Designing a nanobody against an L7Ae-family protein

The target is a ribosomal protein L7Ae/L30e/S12e/Gadd45 domain-containing protein from a Tissierellia bacterium, and the sequence used may be one domain of it. The site is a mostly helical surface that mixes hydrophobic side chains with lysines.

Target sequence: MNSGEVWKTKVLSLLGFAAKSGNLVTGSFAVDRALKEGSIDLLLFSEETSKKTIASFLHQRDLPSAVLTDSATMSKLTGVSNRHVFAVKRGKLAEAMIKEISRR

Starting nanobody (VHH, 114 residues): QVQLVESGGGLVQAGGSLRLSCAASGSDVSDGLMGWYRQAPGKQRELVAAITSEGTTFYADSVKGRFTLSRDNAKNTVYLQMNSLKPEDTAVYYCNVIGDSEYWGQGTQVTVSS

Backbone model:
């Protein structure tokens, strides 16, 4: 089994919990605001997110990040549509996701 | 190949408790992300709880404080203790393990009567 697929599957499962527990900020505008407020430990992007957009967010804060999957799948997992940029609040969920991302 | 067998479902009155078990066989799943989903009639399947290989637990807000997830790696088993059950907890509960691949159980019915 490809270990890169396992890390992504685990992160996607945990993303669902982040959404359902109030630990997920969704959308470019909201994430930009949340980064300025300082309680964000992880950035996540859909496959459709441009490299320029990704670089823009990472220049703002040097945080762990990952590109996960297509926007439709991200929408199903998070319950919000037409979002490409996500942030996970500081806490145990972010820690668990970062650990899995480090295994990619 | 991993197989998951859920047990412990049944009929219980509101306010009661049940303990669900999910036993894995075929290979060791101690490094896996294990959890429970549920699906009520006419609804989409939803996340309930997950536990990491290190024992960190996560819960949907709707069950937080009432449900407790634990794992026993020696028995290759994960447990969901369900307290203060409500009619809205009525669903088929599915065990899920993400280890070397993603595996699902066949489900166990939980019915909470008022």
């Amino acid at each position: 089994m490809n270990s890169g697929e396992v890390w992504k599957t685990k992160v996607l499962s945990l993303l669902g919990f982040a959404a359902k527990s109030g630990n997920l900020v969704t959308g470019s505008f909201a994430v930009d605001r949340a980064l300025k407020e300082g309680s964000i430990d992880l950035l996540l992007f859909s496959e459709e997110t441009s490299k320029k957009t990704i670089a823009s967010f990472l220049h703002q804060r040097d945080l762990p990040s990952a590109v996960l999957t297509d926007s439709a799948t991200m929408s199903k997992l998070t319950g919000v549509s037409n979002r490409h940029v996500f942030a996970v609040k500081r806490g145990k969920l972010a820690e668990a996701m970062i650990k899995e991302i480090s295994r990619r | 190949q991993v197989q998951l067998v859920e047990s412990g479902g049944g009929l219980v009155q509101a306010g009661g408790s049940l303990r669900l078990s999910c036993a894995a066989s075929g290979s060791d799943v101690s490094d896996g992300l294990m959890g429970w989903y549920r699906q009520a009639p006419g609804k989409q399947r939803e996340l309930v709880a997950a536990i990491t290989s290190e024992g960190t637990t996560f819960y949907a807000d709707s069950v937080k404080g009432r449900f407790t997830l634990s794992r026993d790696n020696a028995k290759n088993t994960v447990y969901l203790q369900m307290n203060s059950l409500k009619p809205e907890d009525t669903a088929v509960y599915y065990c899920n393990v993400i280890g070397d691949s993603e595996y699902w159980g066949q489900g166990t019915q939980v019915t909470v009567s008022s």

All structures and outcomes described here are computed predictions, not laboratory measurements. Numbering runs sequentially along each chain rather than following an antibody scheme.

In the starting model, the binder's framework Leu47 and CDR2 residues Ala50 and Phe58 gather around target Phe17. Binder Leu33 in CDR1 and Ile98 in CDR3 lie against target Lys10, which also hydrogen-bonds with binder Asp31 through a backbone group. Binder Tyr37 hydrogen-bonds to target Ser13, and binder Glu54 forms a salt bridge with target Lys99. Each candidate is made from and compared with the template, the best design so far, which at first is the starting nanobody.

1. L33I with I98F is predicted to be highly damaging. In the template, binder Leu33 rests on target Lys10 and Leu14, and binder Ile98 on target Thr9 and Lys10. The candidate cannot be placed reliably, so its contacts are unknown. Reshaping both neighbours of the lysine may spoil a close fit.

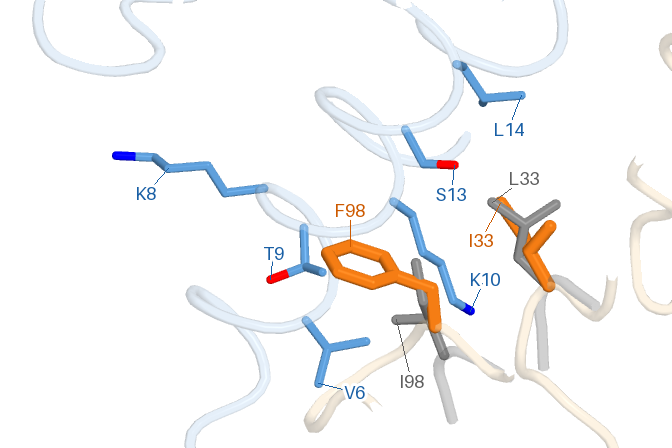
L33I and I98F laid onto the template's pose near target Thr9, Lys10 and Leu14, with old side chains gray, new ones orange and target residues blue. Only one of the repeated predictions is pictured each time, with dashes for its possible hydrogen bonds; some don't hold up in repeat predictions, and the text doesn't count them.

2. The candidate carrying L33G and A50K is predicted to bind much worse. No dependable binding mode emerges. Glycine removes the side chain that meets target Lys10 and Leu14, while lysine puts a long, charged group where alanine sits against target Phe17. Either could be responsible.

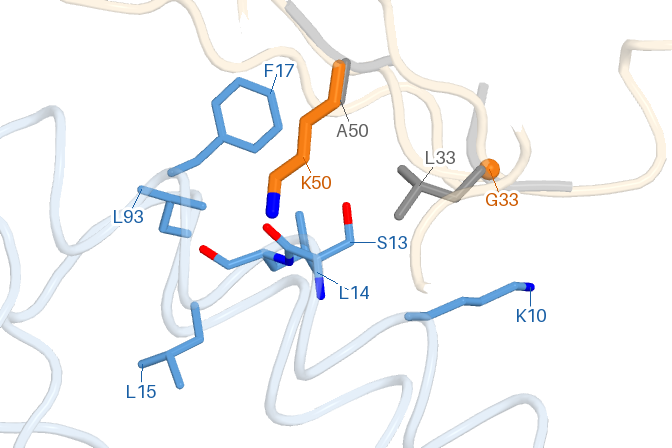
L33G and A50K overlaid on the template's pose, with target Lys10, Leu14 and Phe17.

3. I98V is predicted to destabilize the complex. Valine still reaches target Thr9 and Lys10, but being one carbon smaller than isoleucine, it probably covers them less fully.

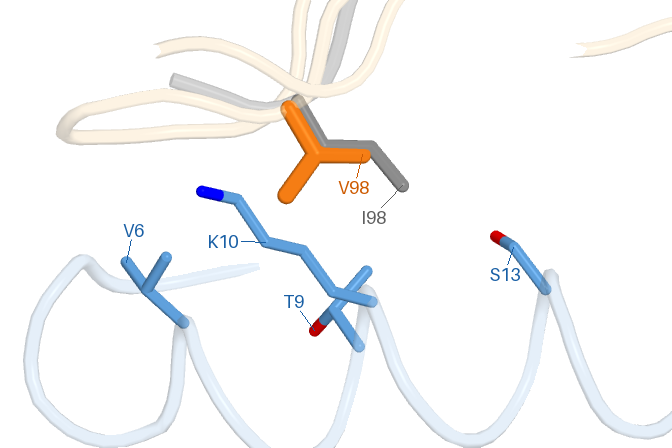
I98V beside target Thr9 and Lys10.

4. With I98M, predicted binding is far worse. Isoleucine's contacts with target Thr9 and Lys10 give way to an uncertain placement of the binder. Methionine is hydrophobic but flexible and unbranched, which suggests that this position selects for shape as well.

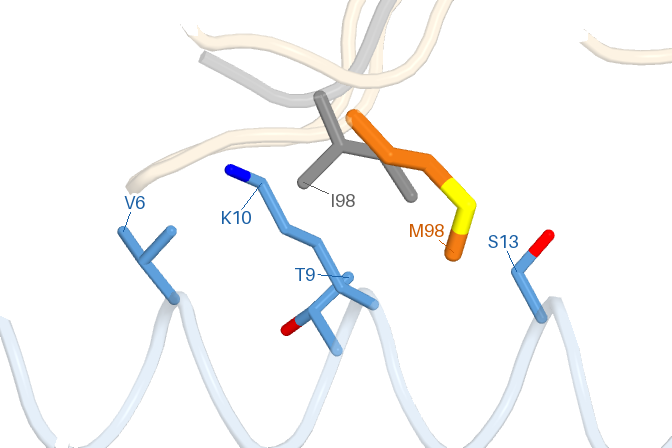
I98M superimposed on the template's pose, near target Thr9 and Lys10.

5. L33I alone is predicted to be strongly damaging. Isoleucine keeps leucine's partners, target Lys10 and Leu14, and binder Glu54 even gains a salt bridge to target Arg103. The contacts do not explain the loss, though branching nearer the backbone may fit poorly here.

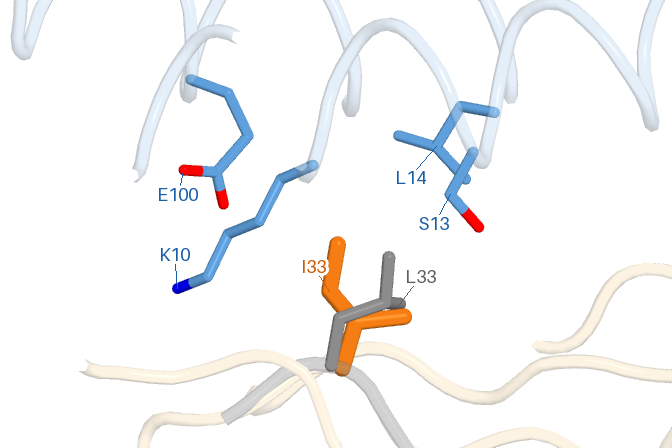
L33I with target Lys10, Ser13 and Leu14.

6. E54P gives a candidate predicted to bind worse. The CDR2 glutamate lies along target Lys99 and pairs with its charge, whereas proline only grazes it. Losing that pairing is a plausible cause, as is proline's constraint on the loop. A new salt bridge from binder Asp31 to target Arg103 does not make up the difference.

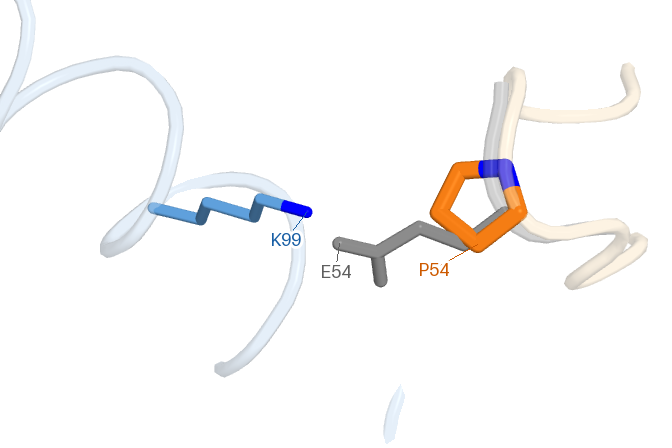
E54P next to target Lys99.

7. F58N is predicted to destabilize the complex severely. Binder Phe58 contacts a largely nonpolar patch made of target Leu14, Phe17, Lys92, Leu93 and Ala96. With asparagine, the binder finds no convincing position, probably because a polar amide is a poor partner for that surface.

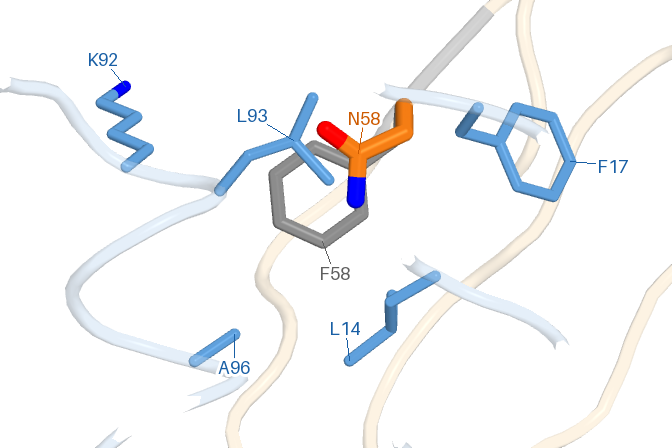
F58N set onto the template's pose, among target Leu14, Phe17 and Leu93.

8. Together, E54Q and D100Y are predicted to be very damaging. Glutamine lacks the charge that pairs with target Lys99, and tyrosine adds bulk to CDR3 where aspartate merely skims target Met1 and Val6. The resulting complex is too uncertain to inspect, and the two effects cannot be separated.

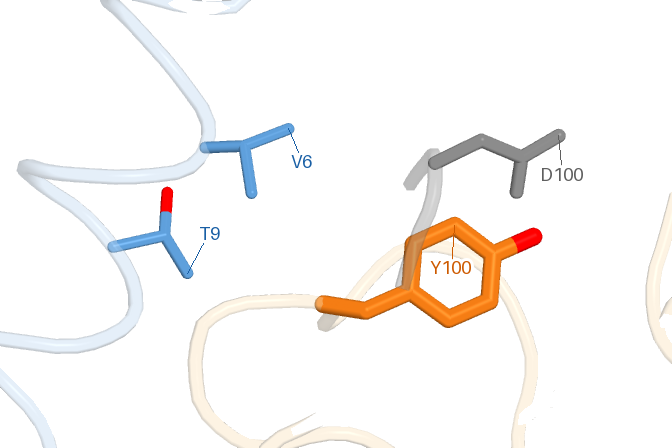
D100Y laid over the template's pose, near target Val6 and Thr9.

9. E54D with T56S is predicted to be tolerated, with about the same binding, and the template stays. The shorter aspartate preserves the salt bridge to target Lys99. Serine loses threonine's steady contact with target Lys92, while binder Asp61 gains a hydrogen bond between its backbone and that of target Lys20. The gains and losses may offset each other.

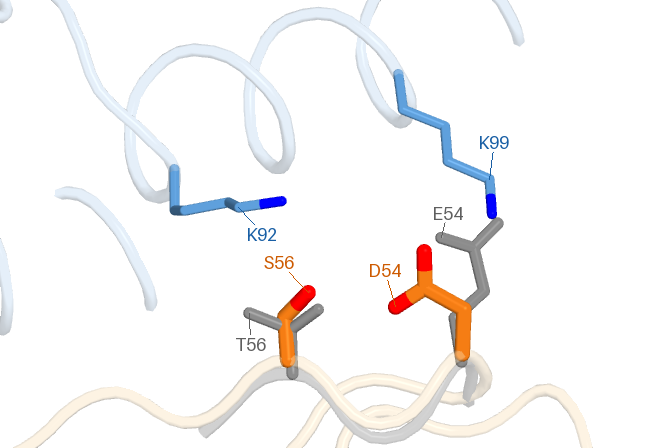
E54D and T56S with target Lys92 and Lys99.

10. Combining G32R and Y59H is predicted to make binding much worse. Where glycine hardly meets target Lys10, arginine brings a like charge close to it. Histidine, like the tyrosine before it, only brushes target Phe17 and Ser21. Binder Asp31 and Leu33 lose their hold on target Lys10, and binder Leu47 leaves target Gly16. Charge repulsion is the likelier cause, although neither edit is tested alone.

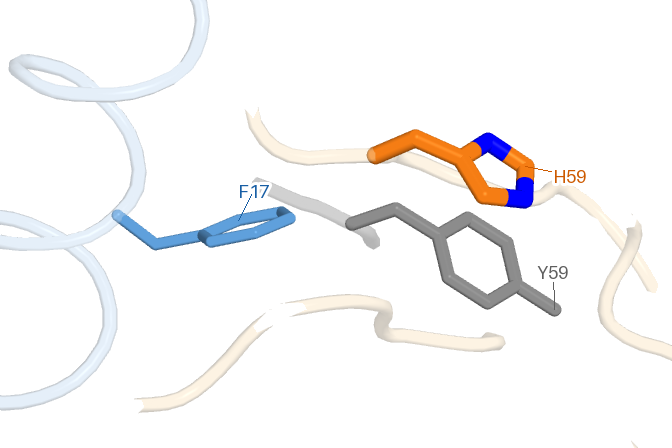
Y59H beside target Phe17.

11. G99F with E102Q is predicted to be advantageous, and this candidate becomes the template. In CDR3, Phe99 has only the marginal contact with target Val6 that glycine has, while Gln102 settles against target Thr9, which glutamate scarcely reaches. A neutral amide may sit there more easily than a charge, but the gain belongs to the pair.

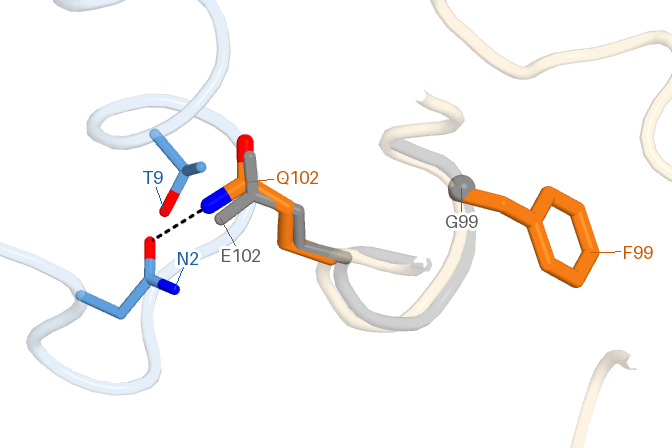
G99F and E102Q with target Asn2 and Thr9.

12. D31R and Y59M are predicted to be roughly neutral together, and neither is carried forward. The backbone hydrogen bond between binder position 31 and target Lys10 survives the charge reversal, perhaps because it depends little on the binder's side chain. Methionine remains at the fringe of target Phe17, and a new salt bridge from binder Glu54 to target Arg103 brings no net benefit.

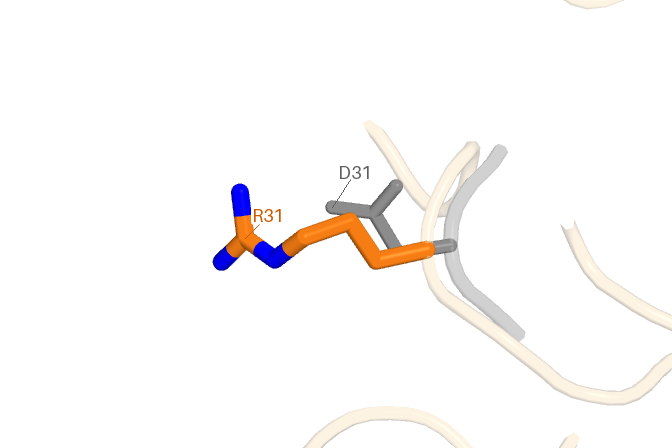
D31R, with no target residue near enough to be drawn.

13. D100I is predicted to destabilize the complex greatly. No reliable arrangement is found, although binder Asp100 makes only glancing contact with target Val6. That contact cannot account for the result; aspartate may instead support the shape of CDR3 or complement the lysine-rich site from a distance.

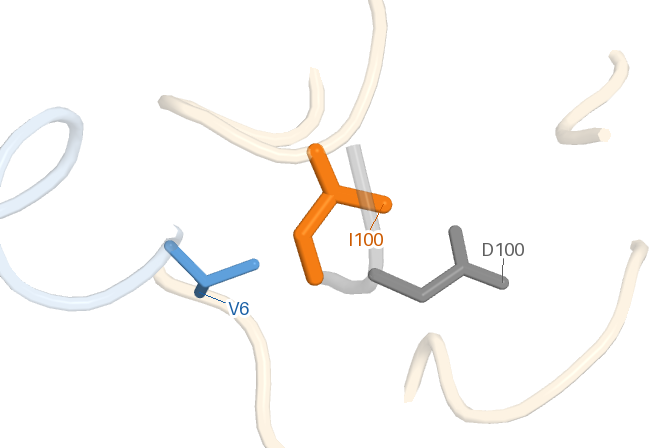
D100I overlaid on the template's pose, beside target Val6.

14. With F58V the nanobody is predicted to bind better, so the edit joins G99F and E102Q in the template. Valine keeps contact with target Phe17 and Leu93 but gives up Leu14, Lys92 and Ala96. Meanwhile, binder Tyr37 now meets target Phe17, and binder Leu47 reaches target Lys20. A smaller side chain may let the framework draw closer, provided that, unlike asparagine, it is nonpolar.

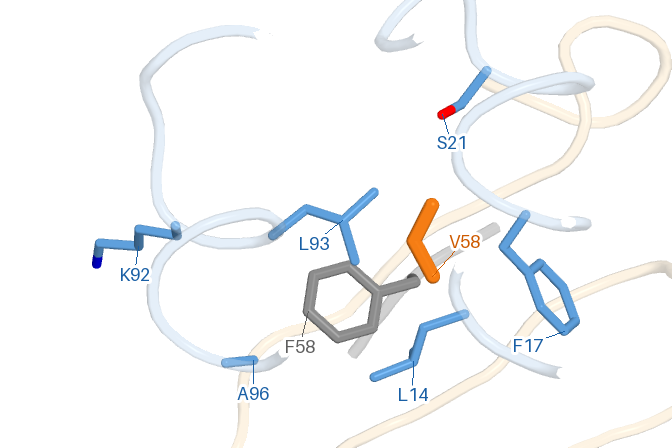
F58V among target Leu14, Phe17, Lys92 and Leu93.

15. On its own, T56S is predicted to be severely damaging. Threonine leans on target Lys92, and serine, lacking the methyl group, nearly loses touch with it. The same edit is tolerated alongside E54D in candidate 9, so context matters. Possibly threonine counts for more once binder position 58 no longer contacts that lysine.

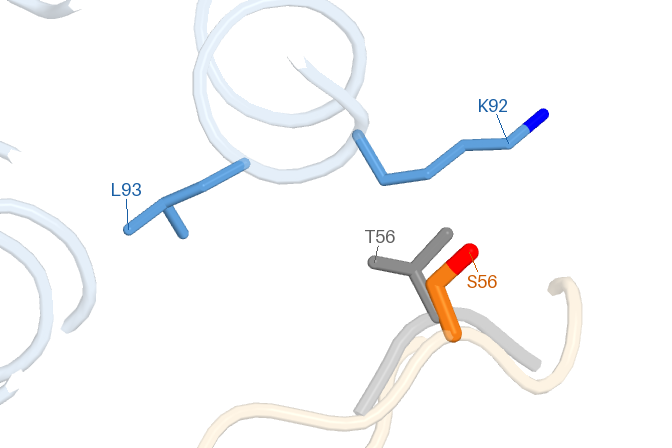
T56S near target Lys92 and Leu93.

16. The candidate with G32D and D100E is predicted to bind far worse. Its position on the target is unresolved, and the original residues' faint contacts with target Lys10 and Val6 offer little explanation. The loops may need glycine's flexibility, aspartate's shorter length, or both.

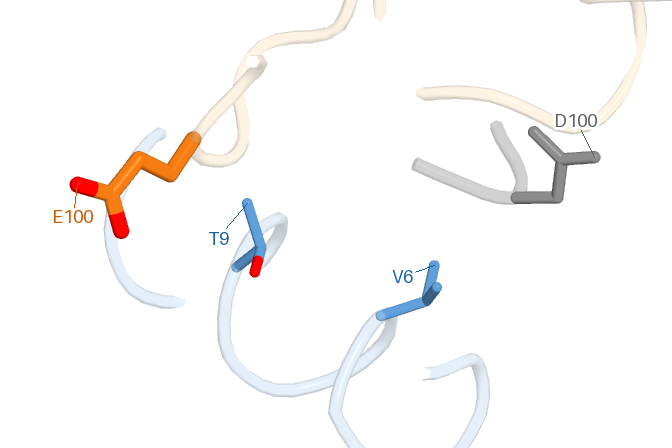
D100E superimposed on the template's pose, with target Val6 and Thr9.

17. L33H with D100L is predicted to destabilize the complex sharply. Histidine puts a polar ring where leucine meets target Lys10 and Leu14, and the other edit removes the aspartate near target Val6. No trustworthy complex results. Both edits could contribute, since both positions are sensitive to single edits.

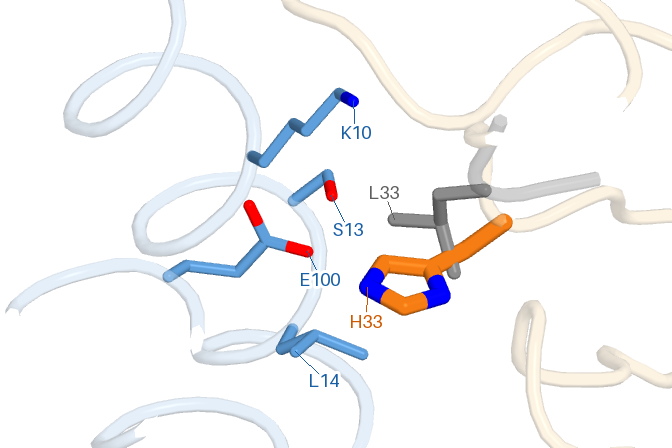
L33H with target Lys10, Ser13 and Leu14.

The best design overall is candidate 14, which carries F58V, G99F and E102Q. It is predicted to bind far better than the starting nanobody, and its interface is modelled with confidence.

Final sequence: QVQLVESGGGLVQAGGSLRLSCAASGSDVSDGLMGWYRQAPGKQRELVAAITSEGTTVYADSVKGRFTLSRDNAKNTVYLQMNSLKPEDTAVYYCNVIFDSQYWGQGTQVTVSS

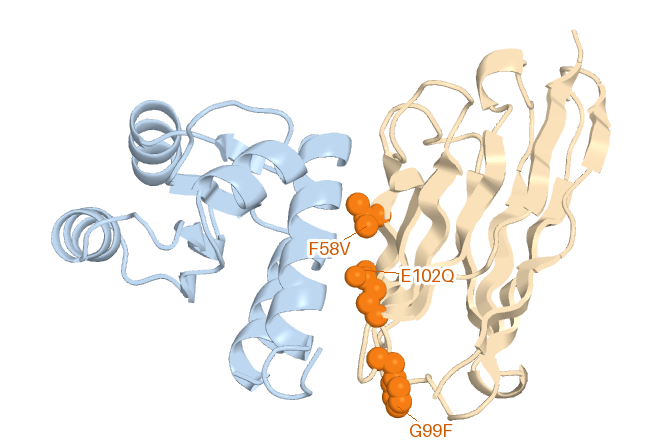
The whole final complex, with the target pale blue, the binder pale orange and the side chains changed by F58V, G99F and E102Q as orange spheres.

For this target, the predictions favor closely fitted nonpolar side chains. Binder Tyr37, Leu47, Ala50 and Val58 surround target Phe17, with a compact hydrophobic residue preferred at 58. Around target Lys10, binder position 33 favors leucine and position 98 isoleucine, even over close relatives. Among the binder's polar residues, the predictions favor an acid at 54 for target Lys99, threonine at 56 for target Lys92, and aspartate at 100 despite its slight contact. Binder Phe99 and Gln102 are favored as a pair.

The same predictions argue against reshaping binder positions 33 and 98, and against proline at 54, a polar amide at 58, serine at 56 alongside Val58, or replacing Asp100. Gly32 is also best kept, and a positive charge there, close to target Lys10, looks unfavorable, though that evidence comes only from paired edits.